# Tuning a nanobody against a DUF86 protein

The target is a DUF86 domain-containing protein from Chloroflexota: MTRGQQIYCRDILDRIRRIESYTSGGREAFIASELSQDGVIRSLEVIGEVVKRMDLSLLAQHPDIAWSDFAGFRDVLIHQYNNVRIDLVWRFAQEDLPALKQAVTALLRHLEDAADSSGALSDG

The starting nanobody, numbered sequentially along its chain: AVQLQASGGGFVQPGGSLRLSCAASGFALRYSQMGWFRQAPGKEREFVSAISWGGGSTYYADSVKGRFTISRDNSKNTVYLQMNSLRAEDTATYYCARGELFAFRIRTSPEDYVVWGQGTQVTVSS

Folding the sequences together gives this model.
């Protein structure tokens, strides 16, 4: 359980870092790059699938994140006009992604600390 | 024009219940985070509850947890606040508000909400 949940947290963090990379050139560069746009949307799909597999008790530690909405976000996005979809994805990357990253990082540390209390060295 | 209409307020005795409604017109509610706020005379507007755009995430101020339930019905373009076990301290004008489309962070500050409804008065008194 804990090791599987650690893997899920790392998978989400890896996708977050990809989104950060795809959006690092600024808004105008992002709007001009279909490759970056597709990369972010694909990363959001993966995050949504991983969140479905995470324990609800862990997600409840961060109730200020709307975890349940990630599972359906990609499906909602594909029904938007292209310009609206691009703007929504950009806003997510700027306004929601940092909080998601903090929450998942904290969950991972929580899970690592729990594993360490069974005998492993703590990072302290 | 984008409008929110809060209704369902009234007078109730302590321990009673009320159900507030917030109907949207001019936009589809289904993609917006929605919040309830309240303001007593002479006080700042305070956060009561929020519901995510997908409806699966809800958040409550500590003062109302376990007593209030936020819900949404996208087919009716409406958000609700079921208020149970009401207390005199719940007396206020209640406002509903619309947040950013597809927000994933639950927002509890009034400054994060972009459209506001007219308030509905809730009075809890013996």
């Amino acid at each position: 359980m804990t090791r599987g949940q650690q893997i899920y947290c790392r998978d989400i963090l890896d996708r977050i870092r990809r989104i950060e990379s795809y959006t690092s050139g600024g808004r105008e560069a992002f709007i001009a790059s279909e490759l970056s746009q597709d990369g972010v949307i694909r990363s959001l799909e993966v995050i949504g699938e991983v969140v479905k597999r995470m324990d609800l008790s862990l997600l409840a530690q961060h109730p200020d994140i709307a975890w349940s909405d990630f599972a359906g976000f990609r499906d909602v996005l594909i029904h938007q006009y292209n310009n609206v979809r691009i703007d929504l994805v950009w806003r997510f990357a700027q306004e929601d992604l940092p909080a998601l990253k903090q929450a998942v990082t904290a969950l991972l540390r929580h899970l690592e600390d729990a594993a360490d209390s069974s005998g492993a060295l703590s990072d302290g | 024009a984008v409008q929110l209409q809060a209704s369902g307020g009234g007078f109730v005795q302590p321990g009673g219940s009320l159900r507030l409604s917030c109907a949207a017109s001019g936009f589809a509610l289904r993609y917006s985070q929605m919040g309830w706020f309240r303001q007593a005379p002479g006080k700042e507007r305070e956060f009561v509850s929020a519901i995510s755009w997908g409806g699966g995430s809800t958040y409550y101020a500590d003062s109302v947890k376990g007593r209030f339930t936020i819900s949404r019905d996208n087919s009716k373009n409406t958000v609700y606040l079921q208020m149970n076990s009401l207390r005199a301290e719940d007396t206020a004008t209640y406002y509903c508000a619309r947040g950013e489309l597809f927000a994933f962070r639950i927002r509890t500050s009034p400054e994060d909400y972009v459209v506001w409804g007219q308030g509905t008065q809730v009075t809890v008194s013996s």

All structures and outcomes here are computational predictions, not measurements.

## Round 1: W53L+E100K+F104H

The binder's Trp53, in CDR2, contacts target Asp69, Phe73 and Val76. In CDR3, Glu100 forms a salt bridge with target Arg91, and Phe104 nestles among target Phe70, Phe73 and Phe92.

Predicted binding is far weaker. No reliable pose emerges, so blame cannot be assigned, though lysine would face a like charge and histidine would bring polarity into an aromatic pocket.

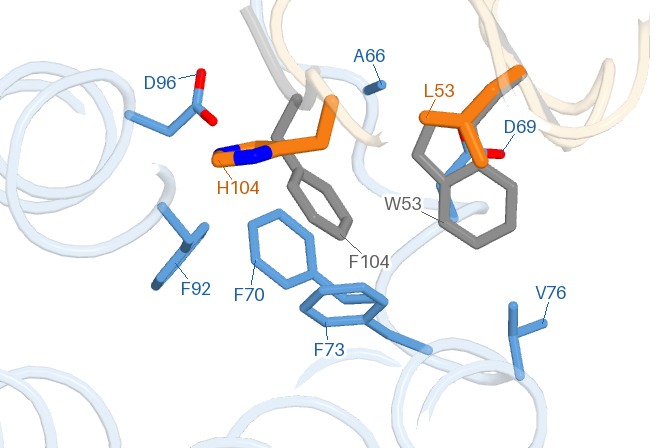
F104H+W53L overlaid on the earlier pose near target Asp69, Phe73 and Phe92, with old side chains gray, new ones orange and target residues blue. Dashes in these pictures mark polar contacts in a single prediction; a bond that most other predictions lack is treated as absent in the text.

## Round 2: G56L+F102S

Binder Gly56 grazes target Ser68 and Asp69, while Phe102, in CDR3, rests against target Phe73, Val76 and Leu88.

The pair is expected to hurt badly, and the nanobody's placement becomes uncertain. Serine is probably too small and polar for that hydrophobic patch, although the added leucine may contribute.

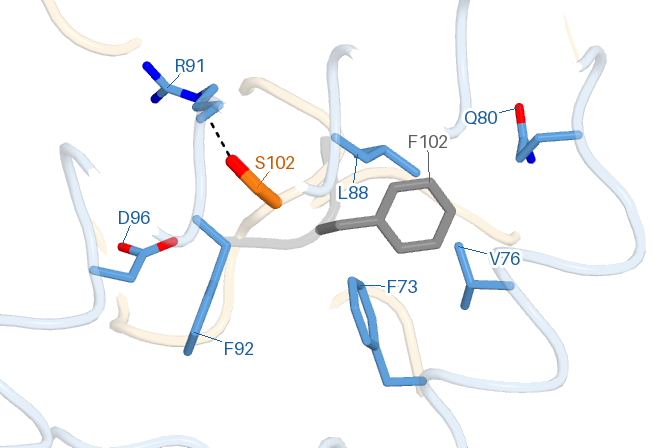
F102S beside target Phe73, Val76 and Leu88.

## Round 3: G55A+L101K+F104Y

Binder Gly55 lightly touches target Asp69, and Leu101 brushes target Leu88 and Arg91. Phe104 fills the target's aromatic pocket.

The modelled interface deteriorates sharply, leaving no dependable pose. Burying tyrosine's hydroxyl could be costly, but its effect is not isolated.

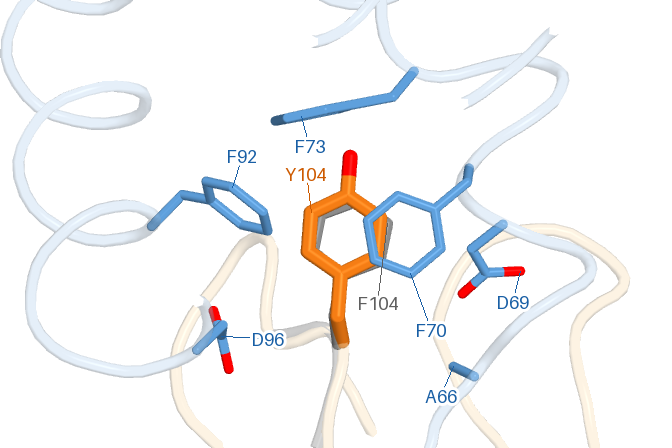
F104Y overlaid on the earlier pose among target Phe70, Phe73 and Phe92.

## Round 4: G54K+E100M+I106H

The backbones of binder Gly54 and Ile106 hydrogen-bond to target Asp69 and Asp64, respectively. Glu100 pairs with target Arg91.

This set is predicted to weaken binding greatly. The new contacts cannot be read with confidence, but methionine cannot keep a salt bridge, and lysine may crowd CDR2.

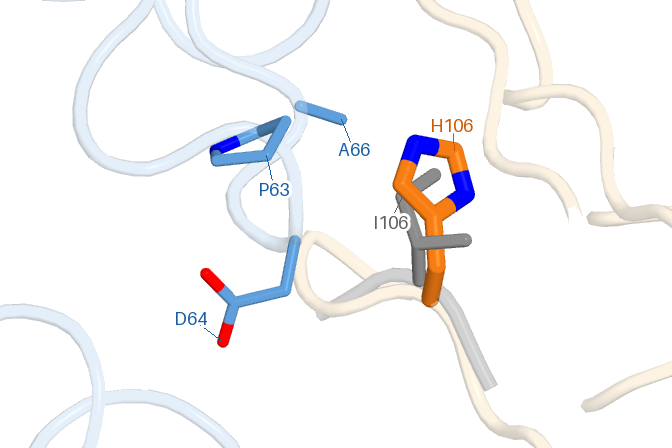
I106H near target Pro63, Asp64 and Ala66.

## Round 5: A28L+L29F+R30S

The binder's Ala28, Leu29 and Arg30 sit in CDR1, without consistent target contacts.

Predicted binding is weaker, so the starting sequence remains the working design. The replacements also make no lasting contact, while binder Arg105 gains packing against target Ala99 and binder Arg107 a salt bridge to target Asp96. These contacts do not explain the decline.

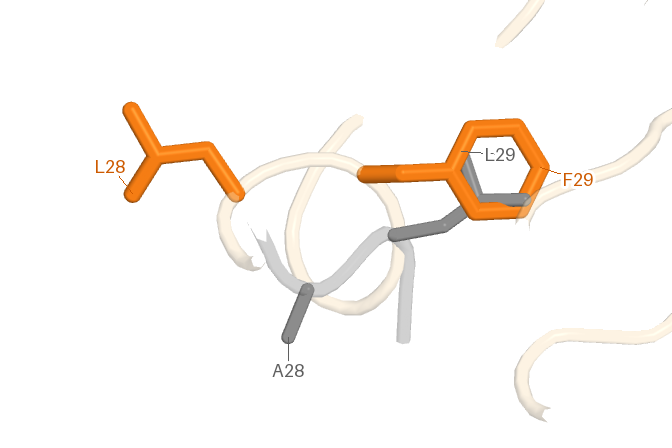
A28L+L29F, with no target residue close enough to draw.

## Round 6: W53R+G54S+L101P+R105I

Binder Trp53 and Gly54 both hydrogen-bond to target Asp69. Leu101 skims target Leu88 and Arg91, and Arg105 bonds through its backbone to target Asp96.

The modelled interface improves, and all four changes enter the working design. Arg53 forms a salt bridge with target Asp69, Ser54 hydrogen-bonds to target Ser68 and Asp69, and Ile105 lies against target Asp96 and Ala99. Pro101 makes little contact. Binder Tyr31 and Phe102 also reach target His79 and Leu44, respectively. Better polar pairing around Asp69 is a plausible reason, though no single change can take the credit.

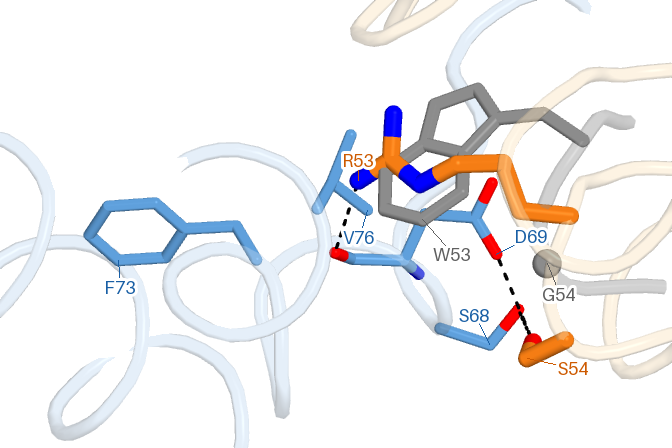
W53R+G54S beside target Ser68, Asp69, Phe73 and Val76.

## Round 7: Y31W+A103H

Binder Tyr31 leans on target Val76 and His79, hydrogen-bonding to the latter. Ala103 only grazes target Asp69 and Asp96.

Predicted binding is essentially unchanged, and neither change is kept. Trp31 loses the hydrogen bond but extends to target Asp75, while His103 remains peripheral. Extra packing may offset the lost bond.

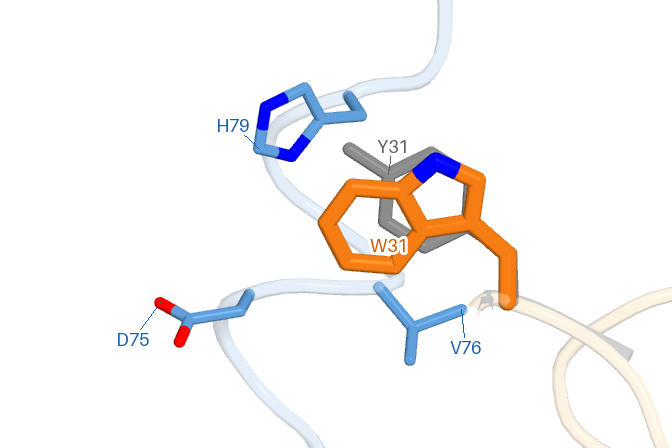
Y31W against target Asp75, Val76 and His79.

## Round 8: L29I+A103T

Binder Leu29 has no regular target partner, and Ala103 sits loosely beside target Asp69 and Asp96.

The pair is expected to help and is carried forward. Neither new residue makes much contact. However, binder Arg53 gains a hydrogen bond to the backbone of target Ala71, and target Arg91 trades its salt bridge with binder Glu100 for a bond to the backbone of binder Phe102. Arg91 also ends up near the like charge of binder Arg107. These mixed shifts give no clear explanation.

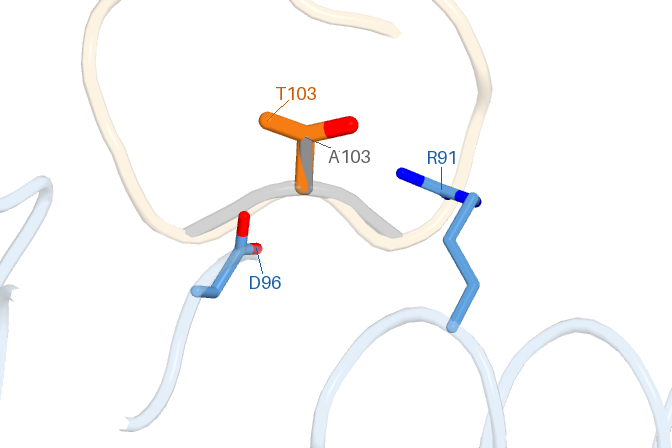
A103T near target Arg91 and Asp96.

## Round 9: F102H+F104Y+R107G

Binder Phe102 now contacts target Leu44, Phe73, Val76, Leu77, Leu88, Val89 and Phe92. Phe104 occupies the adjoining pocket, and Arg107 forms a salt bridge with target Asp96.

Together these changes are predicted to weaken binding severely, and no trustworthy pose remains. Making both rings more polar while removing a charge pair probably undermines the CDR3 anchor.

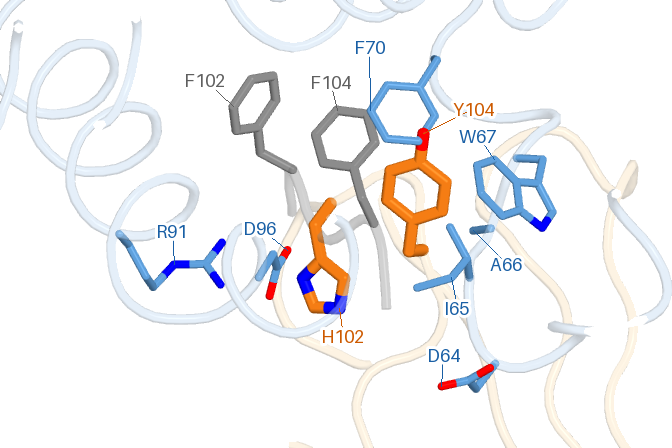
F104Y+F102H overlaid on the earlier pose near target Trp67, Phe70, Arg91 and Asp96.

## Round 10: Y31F+S52T+S57R+F102Y

Binder Tyr31, Ser52 and Ser57 hydrogen-bond to target His79, Asp69 and Ser68, respectively. Phe102 covers the target's hydrophobic patch.

Predicted binding is much weaker, with the binding geometry unresolved. Possible causes include disrupted hydrogen bonds at the rim and a hydroxyl forced among nonpolar side chains.

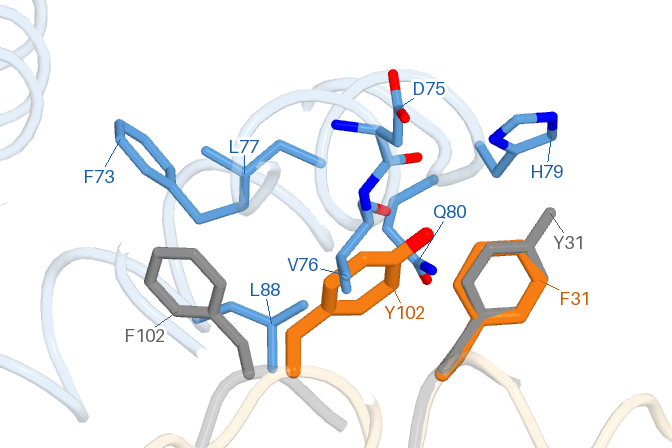
F102Y+Y31F overlaid on the earlier pose near target Phe73, Val76, His79 and Leu88.

## Round 11: P101E+F102G+T103P+F104Y

In this CDR3 stretch, Pro101 contacts target Leu88 and Arg91, Thr103 makes only glancing contact, and both phenylalanines press against target Phe73 and Phe92.

The modelled interface deteriorates drastically, and the nanobody finds no convincing position. Glycine removes an entire ring and the rearranged prolines may reshape the loop, so several causes are plausible.

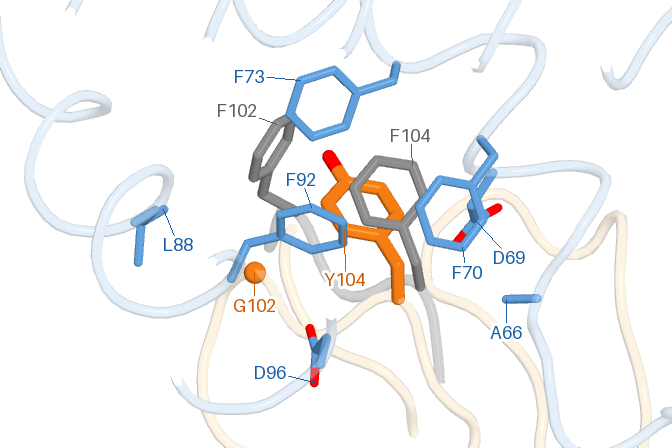
F104Y+F102G among target Phe70, Phe73, Leu88 and Phe92.

## Round 12: G56N+T103K+I105L+I106H

Binder Gly56 and Thr103 lie at the fringe of the interface. Ile105 rests on target Asp96 and Ala99, while Ile106 packs against target Asp64 and pairs with its backbone.

These changes are expected to hurt greatly. Without a reliable pose, the cause is unclear. I106H also features in round 4, but is never tested alone.

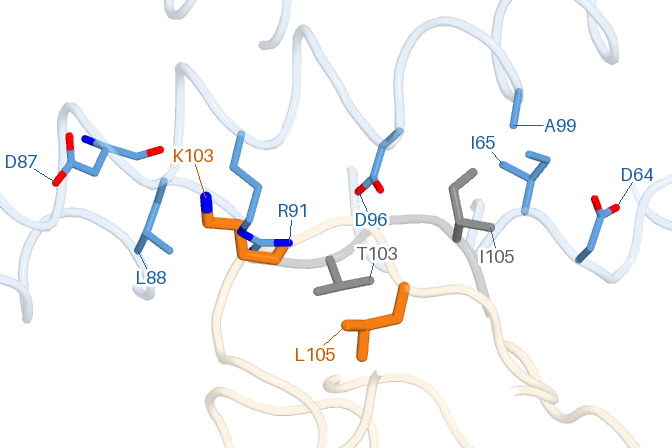
I105L+T103K overlaid on the earlier pose near target Ile65, Arg91, Asp96 and Ala99.

## Round 13: Y59W+I105L

Binder Tyr59, in CDR2, lies against target Pro63 and Asp64, and Ile105 against target Asp96 and Ala99.

Predicted binding holds about level, so the working design stands. Trp59 adds a hydrogen bond to the backbone of target Pro63 and reaches target Ala66, while Leu105 reaches target Ile65. Backbone bonds to target Arg91 disappear as its salt bridge with binder Glu100 returns. Gains and losses may cancel, and leucine at 105 seems unlikely to explain round 12 by itself.

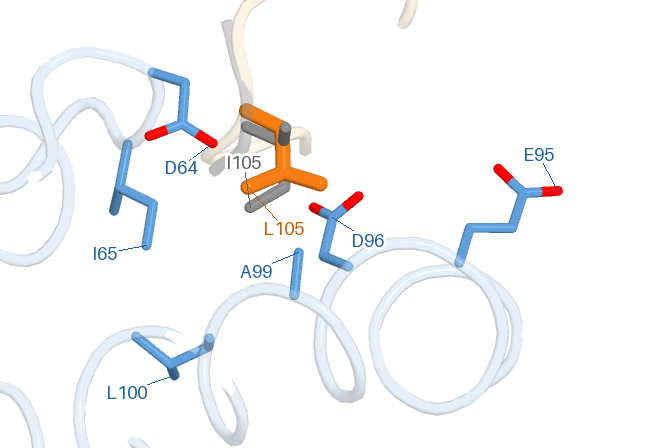
I105L beside target Ile65, Asp96 and Ala99.

## Round 14: A28T+S52G+S109R

Binder Ser52 hydrogen-bonds to target Asp69. Ala28 and Ser109 have no persistent target contacts.

This combination is predicted to strengthen binding and joins the working design. Gly52 gives up the hydrogen bond, but binder Ser57 gains bonds to the backbone of target Trp67 and Ser68. Target Arg91 regains its salt bridge with binder Glu100 and is no longer close to binder Arg107, although the hydrogen bonds gained by Arg53 and Phe102 in round 8 are lost. Glycine may let CDR2 settle closer. Thr28 and Arg109 still lack steady partners, but could act indirectly.

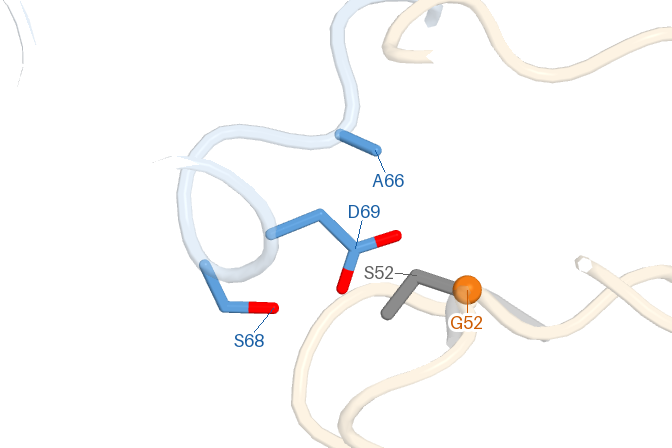
S52G near target Ala66, Ser68 and Asp69.

## Round 15: F104Y+I105K

Binder Phe104 is surrounded by target Leu44, Asp69, Phe70, Phe73 and Phe92, and Ile105 touches target Asp96 and Ala99.

Predicted binding is far weaker. Tyr104 keeps its backbone bonds and adds a bond to the backbone of target Asp69, but loses target Leu44 and Phe73. Lys105 exchanges packing on target Asp96 for a salt bridge to target Asp64. The new polar contacts apparently cannot repay the lost packing.

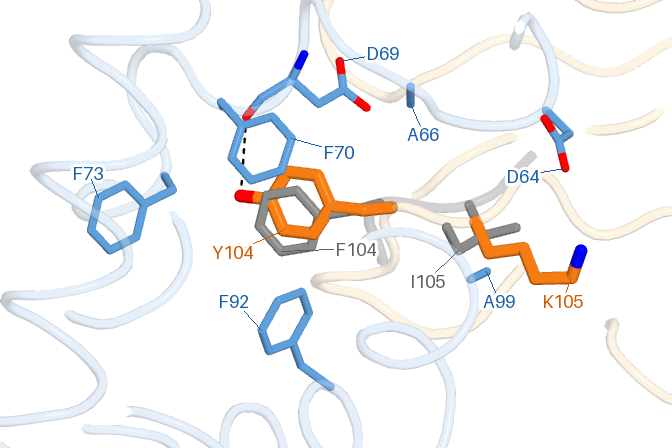
F104Y+I105K with target Asp64, Asp69, Phe73 and Ala99.

## Round 16: Y31G+F104L+V114E

Binder Tyr31 contacts target Val76 and His79, Phe104 fills the aromatic pocket, and Val114 has no stable target contact.

The modelled interface deteriorates markedly, and the changes are dropped. Gly31 loses target His79, while Leu104 keeps its backbone bonds but misses target Leu44 and Phe73. Glu114 finds no partner. Hydrophobicity alone may be insufficient at 104, though losing Tyr31 could matter too.

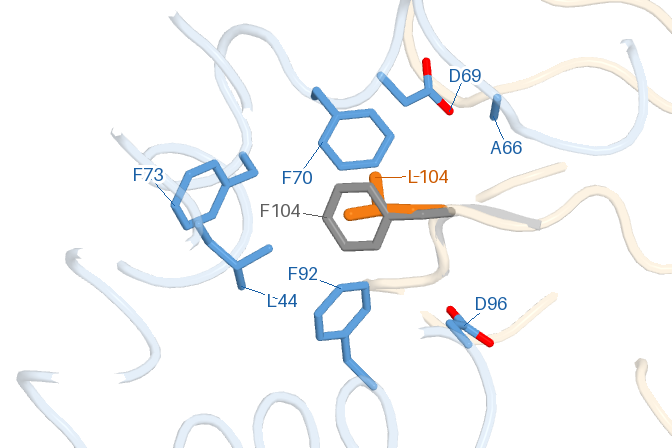
F104L among target Leu44, Phe70, Phe73 and Phe92.

## The final design

The best design comes from round 14 and carries A28T+L29I+S52G+W53R+G54S+L101P+A103T+R105I+S109R. Its interface is confidently modelled, and its predicted binding is far stronger than at the start.

Final sequence: AVQLQASGGGFVQPGGSLRLSCAASGFTIRYSQMGWFRQAPGKEREFVSAIGRSGGSTYYADSVKGRFTISRDNSKNTVYLQMNSLRAEDTATYYCARGEPFTFIIRTRPEDYVVWGQGTQVTVSS

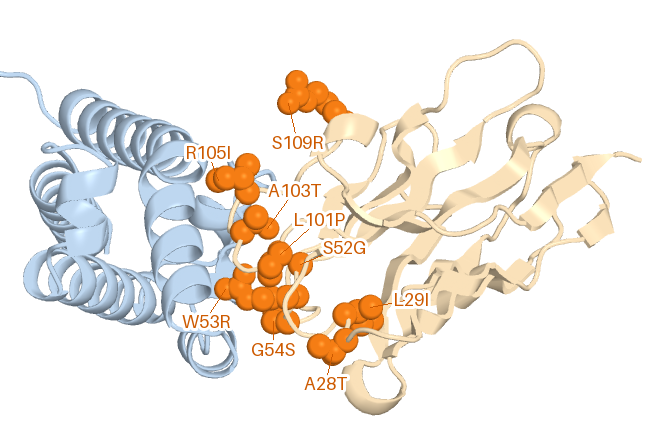
The final complex, with the target pale blue, the binder pale orange and side chains that differ from the start as orange spheres.

## What this target wants

The predictions favor phenylalanines at binder positions 102 and 104, filling the hydrophobic surface around target Leu44, Phe73 and Phe92. Backbone bonds from 104 and 106 hold CDR3 against target Ala66 and Asp64, and isoleucine or leucine suits 105.

Around this core, they favor polar partners. Binder Arg53, Ser54 and Ser57 engage the target stretch from Trp67 to Asp69, with glycine at 52. Binder Arg30, Glu100 and Arg107 form salt bridges with target Asp75, Arg91 and Asp96, respectively. Tyrosine or tryptophan fits at binder positions 31 and 59.

Above all, the predictions argue against smaller or more polar side chains at 102 and 104. Every variant altering either has much weaker predicted binding, though each also carries other changes.